An antibody Fv against a molybdopterin synthase sulfur carrier subunit

The surface this antibody covers takes in the edge of a small sheet, the loops beside it, and a C-terminal tail ending in two glycines. It belongs to the sulfur carrier subunit of molybdopterin synthase from the PVC group of bacteria. Every structure and effect on binding here is inferred by computation, and none is observed experimentally.

The target sequence: MIKVLFFAQLKDAFGVGERTMEAREGTTVSEFIQSLFEETAVARLKGLPMLYSINEDFVDENQALRDKDTLALLPPVAGG

The starting antibody: VH: EVQLVESGGGLVQPGGSLRLSCAASGFTVSDYFIHWVRQAPGKGLEWVASIYTGFDLIYYADSVKGRFTISADTSKNTAYLQMNSLRAEDTAVYYCARSDDNGNYAYWGQGTLVTVSS VL: DIQMTQSPSSLSASVGDRVTITCRASQSGLIAVAWYQQKPGKAPKLLIYSNKFLQSGVPSRFSGSRSGTDFTLTISSLQPEDFATYYCQQLTSNPPTFGQGTKVEIK

Predicted complex (target, then binder):
């Protein structure tokens, strides 16, 4: 289980700033994001540029997720 | 090869108007954030406005809100900055820039000078 | 708004010196900082993104780090082509604010 923090357009689309979600141990950020954007609420935002942090450290999309990680999803342009 | 070329700078009186162009090549202008960033002579960088037409996103700095309009024309692969009600403090070199996939301003044009003489 | 306070405003250094430039954010939080180099008459060039990652094509003598609200650009051994003005920018909060710049001059 991981905590996902949503900022900007993602927060607006989901209607919440965070959600606890399942992720298999070793799933990469890119794999998780691909699955997330299949949800109808955010499908229109697929392709939006993103920054990722795990436990307040910015990471690239190949970083593996672990149980109890906090993943933050930040659109990189302010106000975005 | 990604390139951005600004044009349309010049000398204008206070209260006047000017339209800047940012001609893009090597990518489709609607697929990325395009930014305008200005630099007054001898001063630092100041963000002005951003557009991402693919997601209908437009943002302005408070200092230009209501006076400047950012737009893009995908058929011409060009972004624009319409500047109205110009003031002396708008005098600057205006750069356009494109975000990379992480939102960093990775690509910049050469800049175009706008001089607003009182 | 998040203000980025850059220090020092200018510095003089010799080739081979270790140079450190700092930006301080006015607020805590999840802040991603990019660093740019600008030479006179030229557009800025991206050096470091997301606090610590080196942009492709940038020499490894450049590095970035974060400690709390302090973001640091380090040049481990200054080269003649590194005399320029350096800017930080935060990219995670609207408006995306730049530091005021640090001019690195030959001593």
């Amino acid at each position: 289980m991981i905590k996902v923090l949503f900022f900007a357009q993602l927060k607006d689309a989901f209607g919440v700033g965070e959600r606890t979600m399942e992720a298999r141990e070793g799933t990469t950020v890119s794999e998780f994001i691909q699955s997330l954007f299949e949800e109808t609420a955010v499908a229109r935002l697929k392709g939006l540029p993103m920054l990722y942090s795990i436990n307040e450290d910015f990471v690239d999309e190949n970083q593996a997720l672990r149980d109890k990680d906090t993943l933050a999803l930040l659109p990189p342009v302010a106000g975005g | 090869e990604v390139q951005l070329v600004e044009s349309g700078g010049g000398l204008v009186q206070p209260g006047g108007s000017l339209r800047l162009s940012c001609a893009a090549s090597g990518f489709t202008v609607s697929d990325y954030f395009i930014h305008w960033v200005r630099q007054a002579p001898g001063k630092g960088l100041e963000w002005v406005a951003s557009i991402y037409t693919g997601f209908d996103l437009i943002y302005y700095a408070d200092s230009v809100k209501g006076r400047f309009t950012i737009s893009a024309d995908t058929s011409k692969n060009t972004a624009y900055l319409q500047m109205n009600s110009l003031r002396a403090e708008d005098t600057a070199v205006y750069y356009c820039a494109r975000s990379d996939d992480n939102g960093n301003y990775a690509y910049w044009g050469q800049g175009t000078l706008v001089t607003v003489s009182s | 708004d998040i203000q980025m306070t850059q220090s020092p405003s200018s510095l003089s250094a010799s080739v081979g010196d270790r140079v450190t430039i700092t930006c301080r954010a006015s607020q805590s939080g999840l802040i991603a900082v990019a660093w740019y180099q600008q030479k006179p008459g030229k557009a800025p060039k991206l050096l470091i993104y997301s606090n610590k990652f080196l942009q492709s094509g940038v020499p490894s003598r450049f590095s970035g780090s974060r400690s709390g609200t302090d973001f640091t650009l380090t040049i481990s051994s200054l080269q003649p082509e590194d005399f320029a003005t350096y800017y930080c920018q935060q990219l995670t909060s609207n408006p995306p604010t730049f530091g005021q710049g640090t001019k690195v001059e030959i001593k």

Heavy and light chain residues carry H: and L:, while target residues have no prefix. Numbering runs sequentially along each chain. Each mutant is built on the best design so far, the baseline, and compared with it.

We begin with L:Leu30→Lys in CDR-L1, where the leucine rests against Glu56, Phe58 and Leu74. The mutant ranks lower. Lysine forms a salt bridge with Glu56 and still reaches Leu74, but gives up Phe58. An exposed charge pair probably does not repay the loss of that hydrophobic fit.

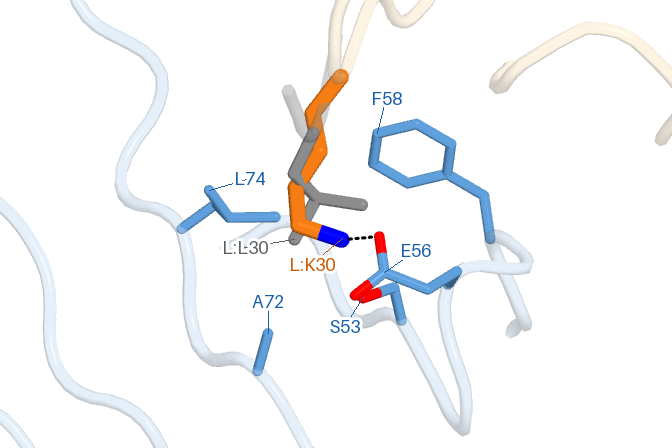
L:Leu30→Lys near Glu56, Phe58 and Leu74, with the old side chain gray, the new one orange and target residues blue. Dashes in these pictures mark polar contacts in a single prediction; the text goes by what most predictions agree on, which may be fewer bonds.

In CDR-L3, L:Ser93→Leu replaces a serine with no lasting hold on the target. The ranking hardly moves. Leucine only grazes Val77, so it seems to bury too little surface to matter, and serine stays.

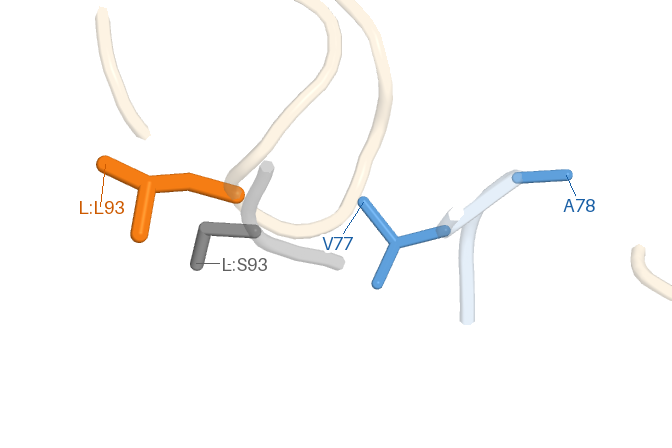
L:Ser93→Leu with Val77 and Ala78.

L:Leu91→His, in the same loop, changes a residue that brushes Pro76 and Val77. This mutant ranks higher and becomes the baseline. Histidine settles against Leu51, suggesting that its flat ring fits the space between sheet and tail better than a branched side chain.

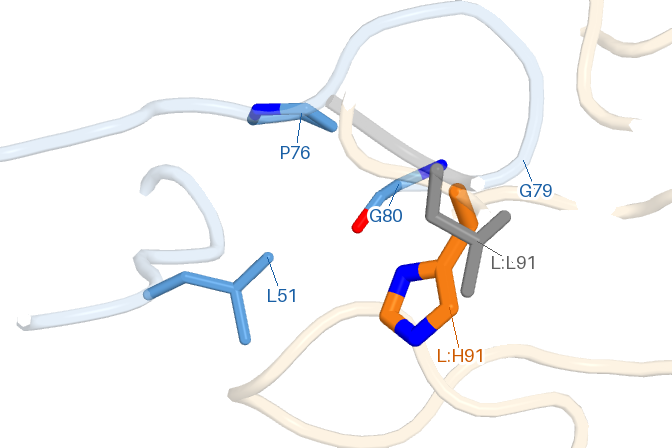
L:Leu91→His among Leu51, Pro76, Gly79 and Gly80.

Back in CDR-L1, L:Ile31→Arg alters a position in faint contact with Phe58. The result ranks far lower. Arginine touches Phe58 just as faintly, but contacts shift around it: L:Leu30 trades Phe7 for Ser53, and H:Asn102 loses its hydrogen bond to the Met50 backbone. The cost may be indirect, with isoleucine helping to position its loop.

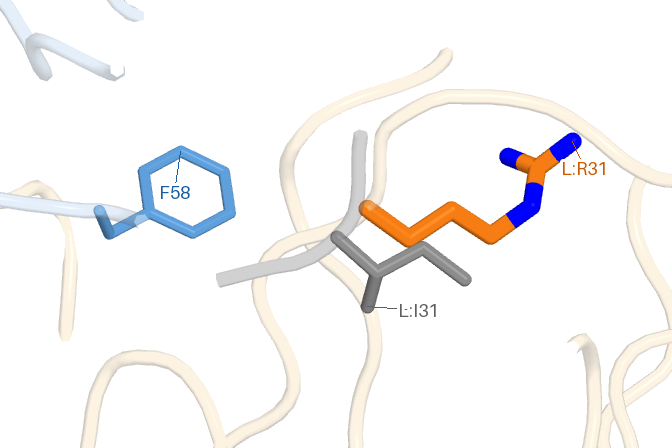
L:Ile31→Arg beside Phe58.

Now take L:Asn94→Asp, in CDR-L3, where the asparagine lies against Val77. The two designs rank about level. Aspartate keeps Val77, reaches Gly79 and hydrogen bonds to the Gly80 backbone. The price of taking a charge out of water may cancel those gains, and the mutation is not kept.

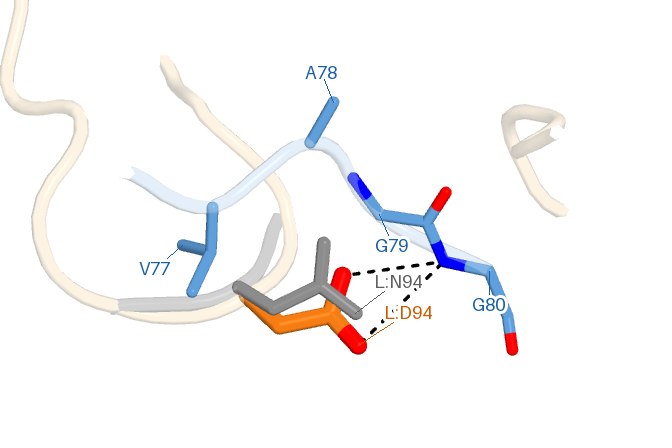
L:Asn94→Asp alongside Val77, Ala78, Gly79 and Gly80.

On the heavy chain, H:Phe33→Tyr adds a hydroxyl to a CDR-H1 ring that skims Pro49 and Pro76. There is no real change in rank. Tyrosine sits more firmly on Pro49, but the two rings appear to serve equally well, so phenylalanine remains.

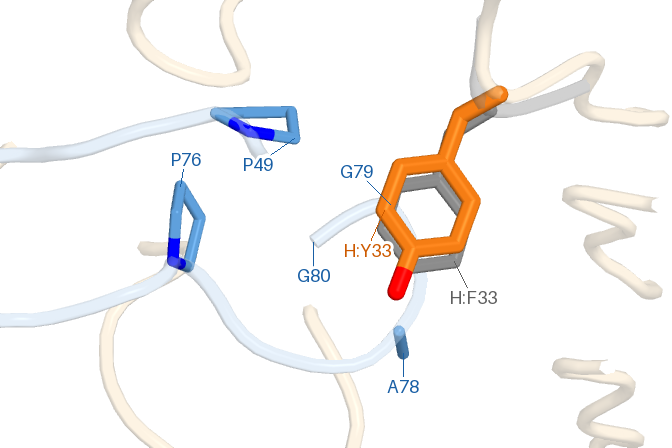
H:Phe33→Tyr near Pro49, Pro76 and the target's tail.

Close by, H:His35→Phe replaces a histidine that makes no consistent contact with the target. It ranks far higher, and we carry it forward alongside L:His91. The new ring lies against Gly79 and Gly80. H:Phe33 now reaches Gly79 too, while H:Tyr105 presses on Gly80 and hydrogen bonds to its backbone. Glycine has no side chain, so a flat ring can approach its backbone closely. The phenylalanine probably completes a pocket for the end of the tail.

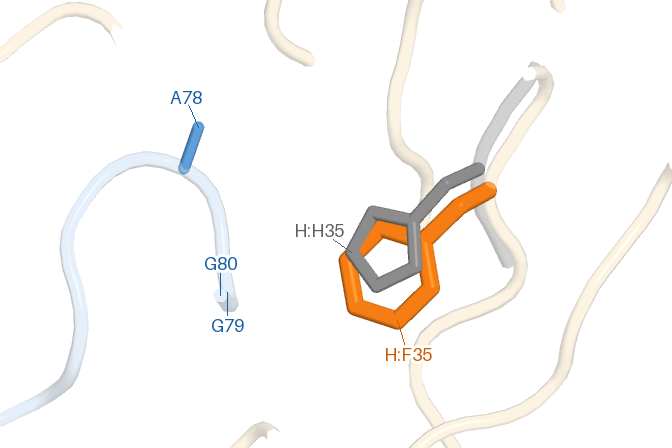
H:His35→Phe with Ala78, Gly79 and Gly80.

In CDR-H2, H:Tyr59→Arg swaps out a ring that leans on Ala78. This one ranks far below the baseline. Arginine touches Ala78, Gly79 and Gly80, yet H:Phe35 loses both glycines and H:Tyr105 loses its bond to Gly80. The flexible, charged side chain appears to leave the tail less well seated.

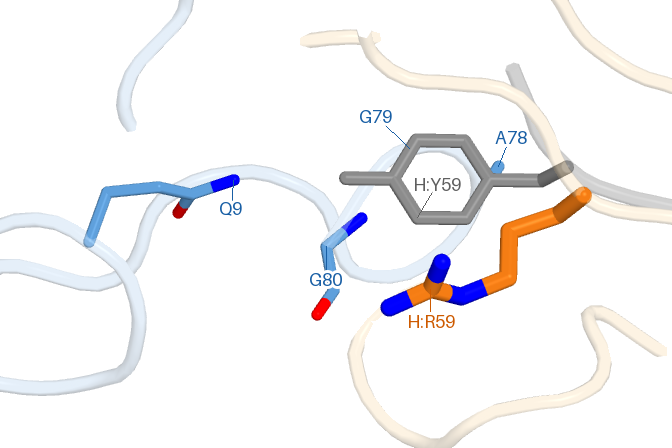
H:Tyr59→Arg with Gln9, Ala78, Gly79 and Gly80.

H:Tyr59→Val puts a small hydrophobic residue at that same contact with Ala78. It also ranks far lower. Valine still meets Ala78, but the hydrogen bonds from H:Tyr105 and L:Gln89 to Gly80 disappear. Since both replacements keep Ala78, I infer that the broad tyrosine ring also helps hold the tail in place.

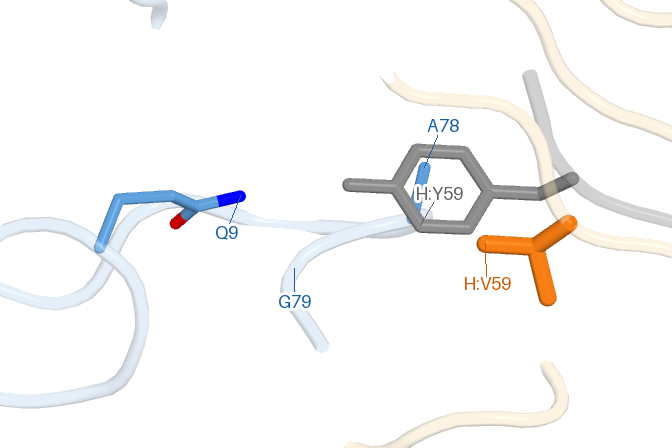
H:Tyr59→Val near Gln9, Ala78 and Gly79.

With H:Phe33→Gln we return to a ring that, in the present baseline, covers Pro49, Ala78 and Gly79. The mutant ranks lower. Glutamine exchanges that packing for a hydrogen bond to the Val77 backbone, while H:Asp101 and H:Asn102 lose their bonds to Met50 and H:Tyr105 its bond to Gly80. A polar link seems a poor substitute for a ring spanning loop and tail.

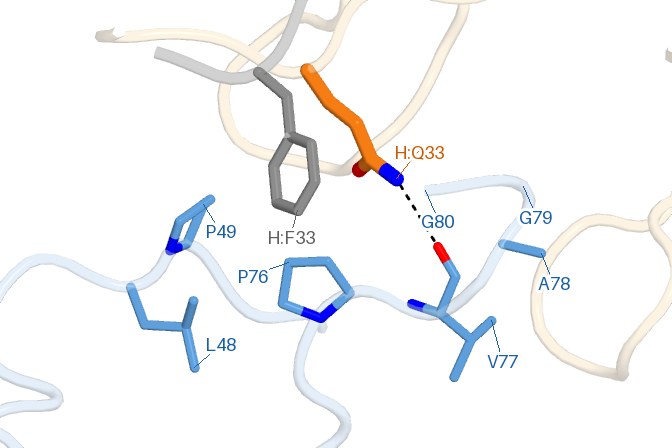
H:Phe33→Gln between Pro49 and the tail from Pro76 to Gly80.

L:Pro96→His changes a CDR-L3 proline nestled against Val77, Ala78 and Gly80. Histidine here ranks much lower. It finds no stable contact, and the heavy chain follows suit, with H:Phe33 losing Gly79 and H:Phe35 losing both glycines. The compact, rigid proline likely shapes a wall of the pocket that a larger residue distorts.

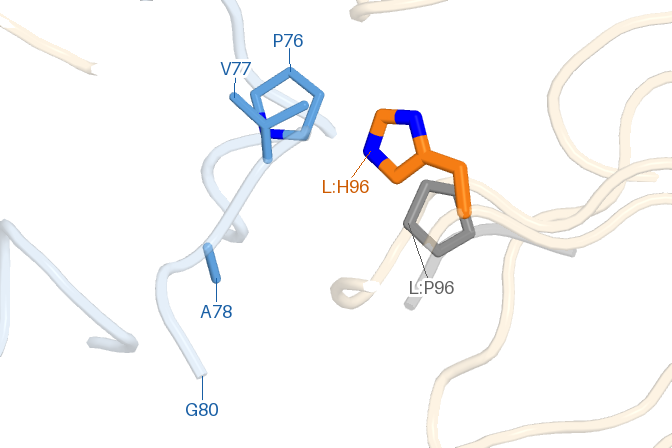
L:Pro96→His with Pro76, Val77, Ala78 and Gly80.

In CDR-H3, H:Tyr105→Phe removes the hydroxyl from a residue that both touches Gly80 and hydrogen bonds to its backbone. The design ranks far lower. The remaining ring only skims the glycines, and the bond from L:Gln89 to Gly80 goes as well. Enclosing the target's polar terminus presumably requires hydrogen bond partners, and this hydroxyl supplies one.

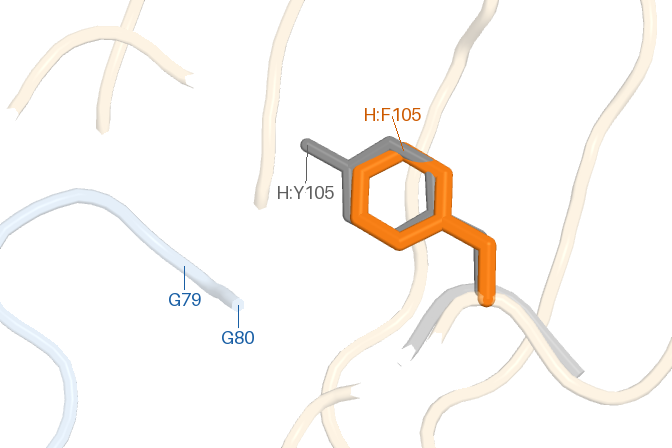
H:Tyr105→Phe beside Gly79 and Gly80.

L:Leu30→Val shortens a leucine that now contacts Phe7 as well as Glu56, Phe58 and Leu74. This mutant ranks far lower. The prediction yields no reliable arrangement of the complex, so there are no new contacts to interpret. Together with the lysine result, it suggests that the patch suits leucine's particular reach and shape.

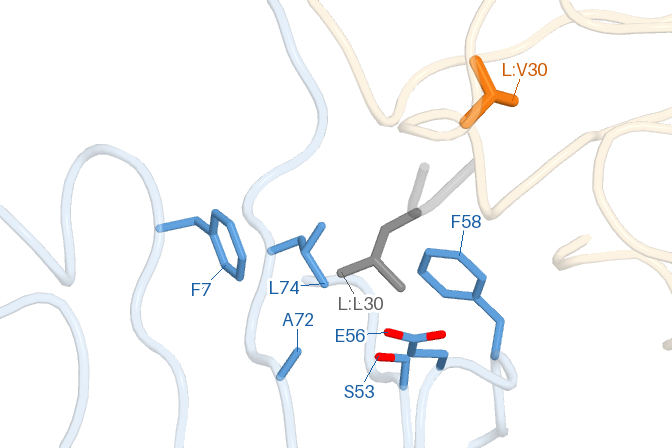
L:Leu30→Val laid onto the baseline's pose, with Phe7, Glu56, Phe58 and Leu74.

H:Asp100→Trp places a large ring in CDR-H3, where aspartate makes only glancing contact with Pro49. We get a far lower rank. Tryptophan reaches Leu51, but H:Phe33 moves from Pro49 to Pro76 and H:Phe35 comes away from the glycines. Its bulk may force a rearrangement that costs more than the new contact earns.

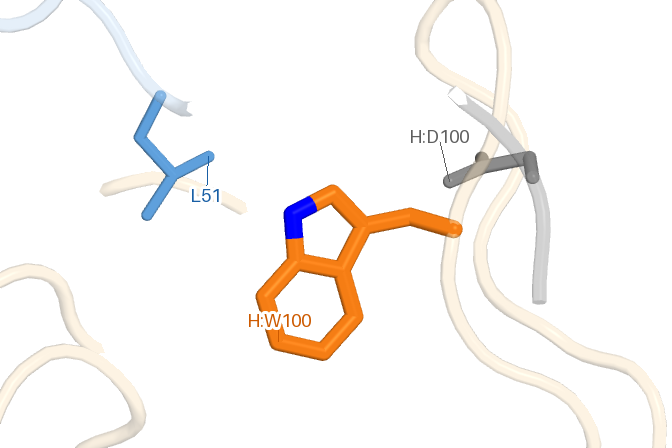
H:Asp100→Trp next to Leu51.

H:Phe33→Leu offers an aliphatic side chain in place of the ring on Pro49, Ala78 and Gly79. It ranks below the baseline. Leucine rests on Pro76 instead, and Gly80 loses its bonds to H:Tyr105 and L:Gln89. With tyrosine tolerated on an earlier baseline, and glutamine and leucine both ranking lower, the preference looks specifically aromatic.

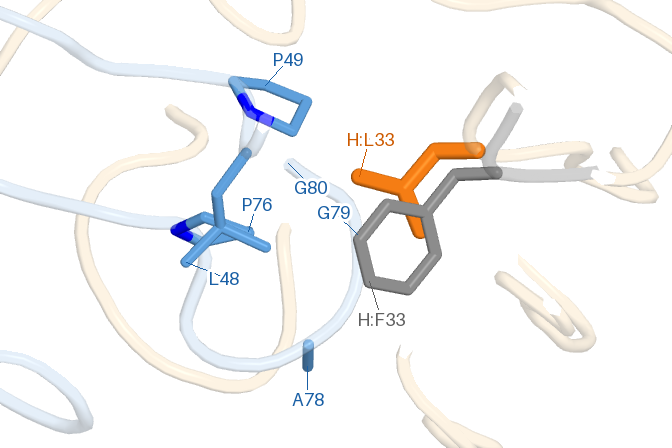
H:Phe33→Leu with Pro49, Pro76, Ala78, Gly79 and Gly80.

H:Asp101→Thr changes a CDR-H3 residue whose backbone hydrogen bonds to the backbone of Met50. The rank is essentially unchanged, and aspartate is retained. Threonine makes the same bond, as we might expect for an interaction that does not use the side chain.

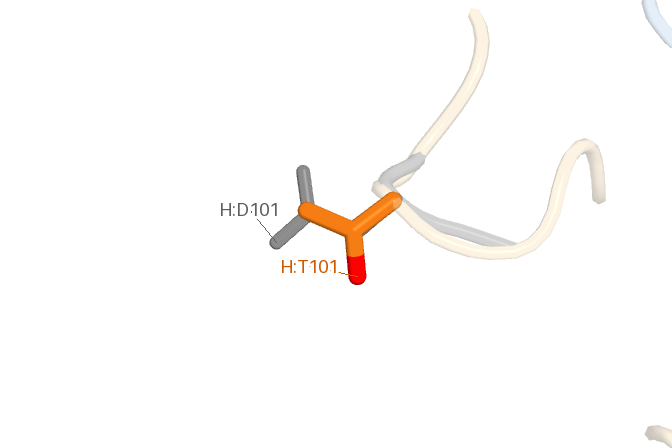
H:Asp101→Thr, with no target residue close enough to be drawn.

The best design is therefore H:His35→Phe + L:Leu91→His. It ranks far higher than the starting antibody, and its interface is predicted with confidence.

Its sequence: VH: EVQLVESGGGLVQPGGSLRLSCAASGFTVSDYFIFWVRQAPGKGLEWVASIYTGFDLIYYADSVKGRFTISADTSKNTAYLQMNSLRAEDTAVYYCARSDDNGNYAYWGQGTLVTVSS VL: DIQMTQSPSSLSASVGDRVTITCRASQSGLIAVAWYQQKPGKAPKLLIYSNKFLQSGVPSRFSGSRSGTDFTLTISSLQPEDFATYYCQQHTSNPPTFGQGTKVEIK

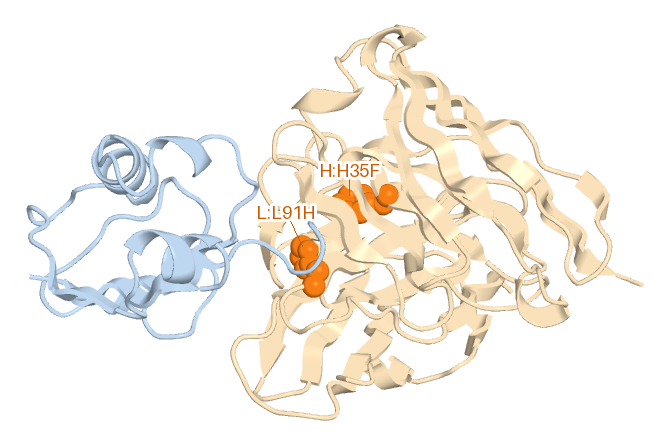
The whole final complex, with the target pale blue, the binder pale orange and the side chains that differ from the start as orange spheres.

What does this target want from a binder? The predictions chiefly favor a pocket for its tail, from Val77 to Gly80, built by both chains. Aromatic rings at H:33, H:35 and H:59 cover the alanine and glycines, and a compact proline at L:96 lines the light chain side. Gly80 takes hydrogen bonds from H:Tyr105, whose hydroxyl appears essential, and from L:Gln89. Histidine at L:91 links the two regions, touching Leu51 as well as Pro76 and Gly80.

Away from the tail, the predictions favor leucine at L:30 against Phe7, Phe58 and Leu74, and CDR-H3 hydrogen bonds to the Met50 backbone. The model also places H:Tyr52 on Pro49, H:Phe55 on Leu45 and Leu48, and L:Lys52 in a salt bridge with Asp57, though no mutant tests these. L:93, L:94 and H:101 each accept the one substitution tried.

They disfavor removing the pocket's rings, adding bulk at L:96 or H:100, and putting long positive side chains at L:30, L:31 or H:59. On this surface, a new contact is rarely expected to help binding if it loosens the hold on the terminal glycines.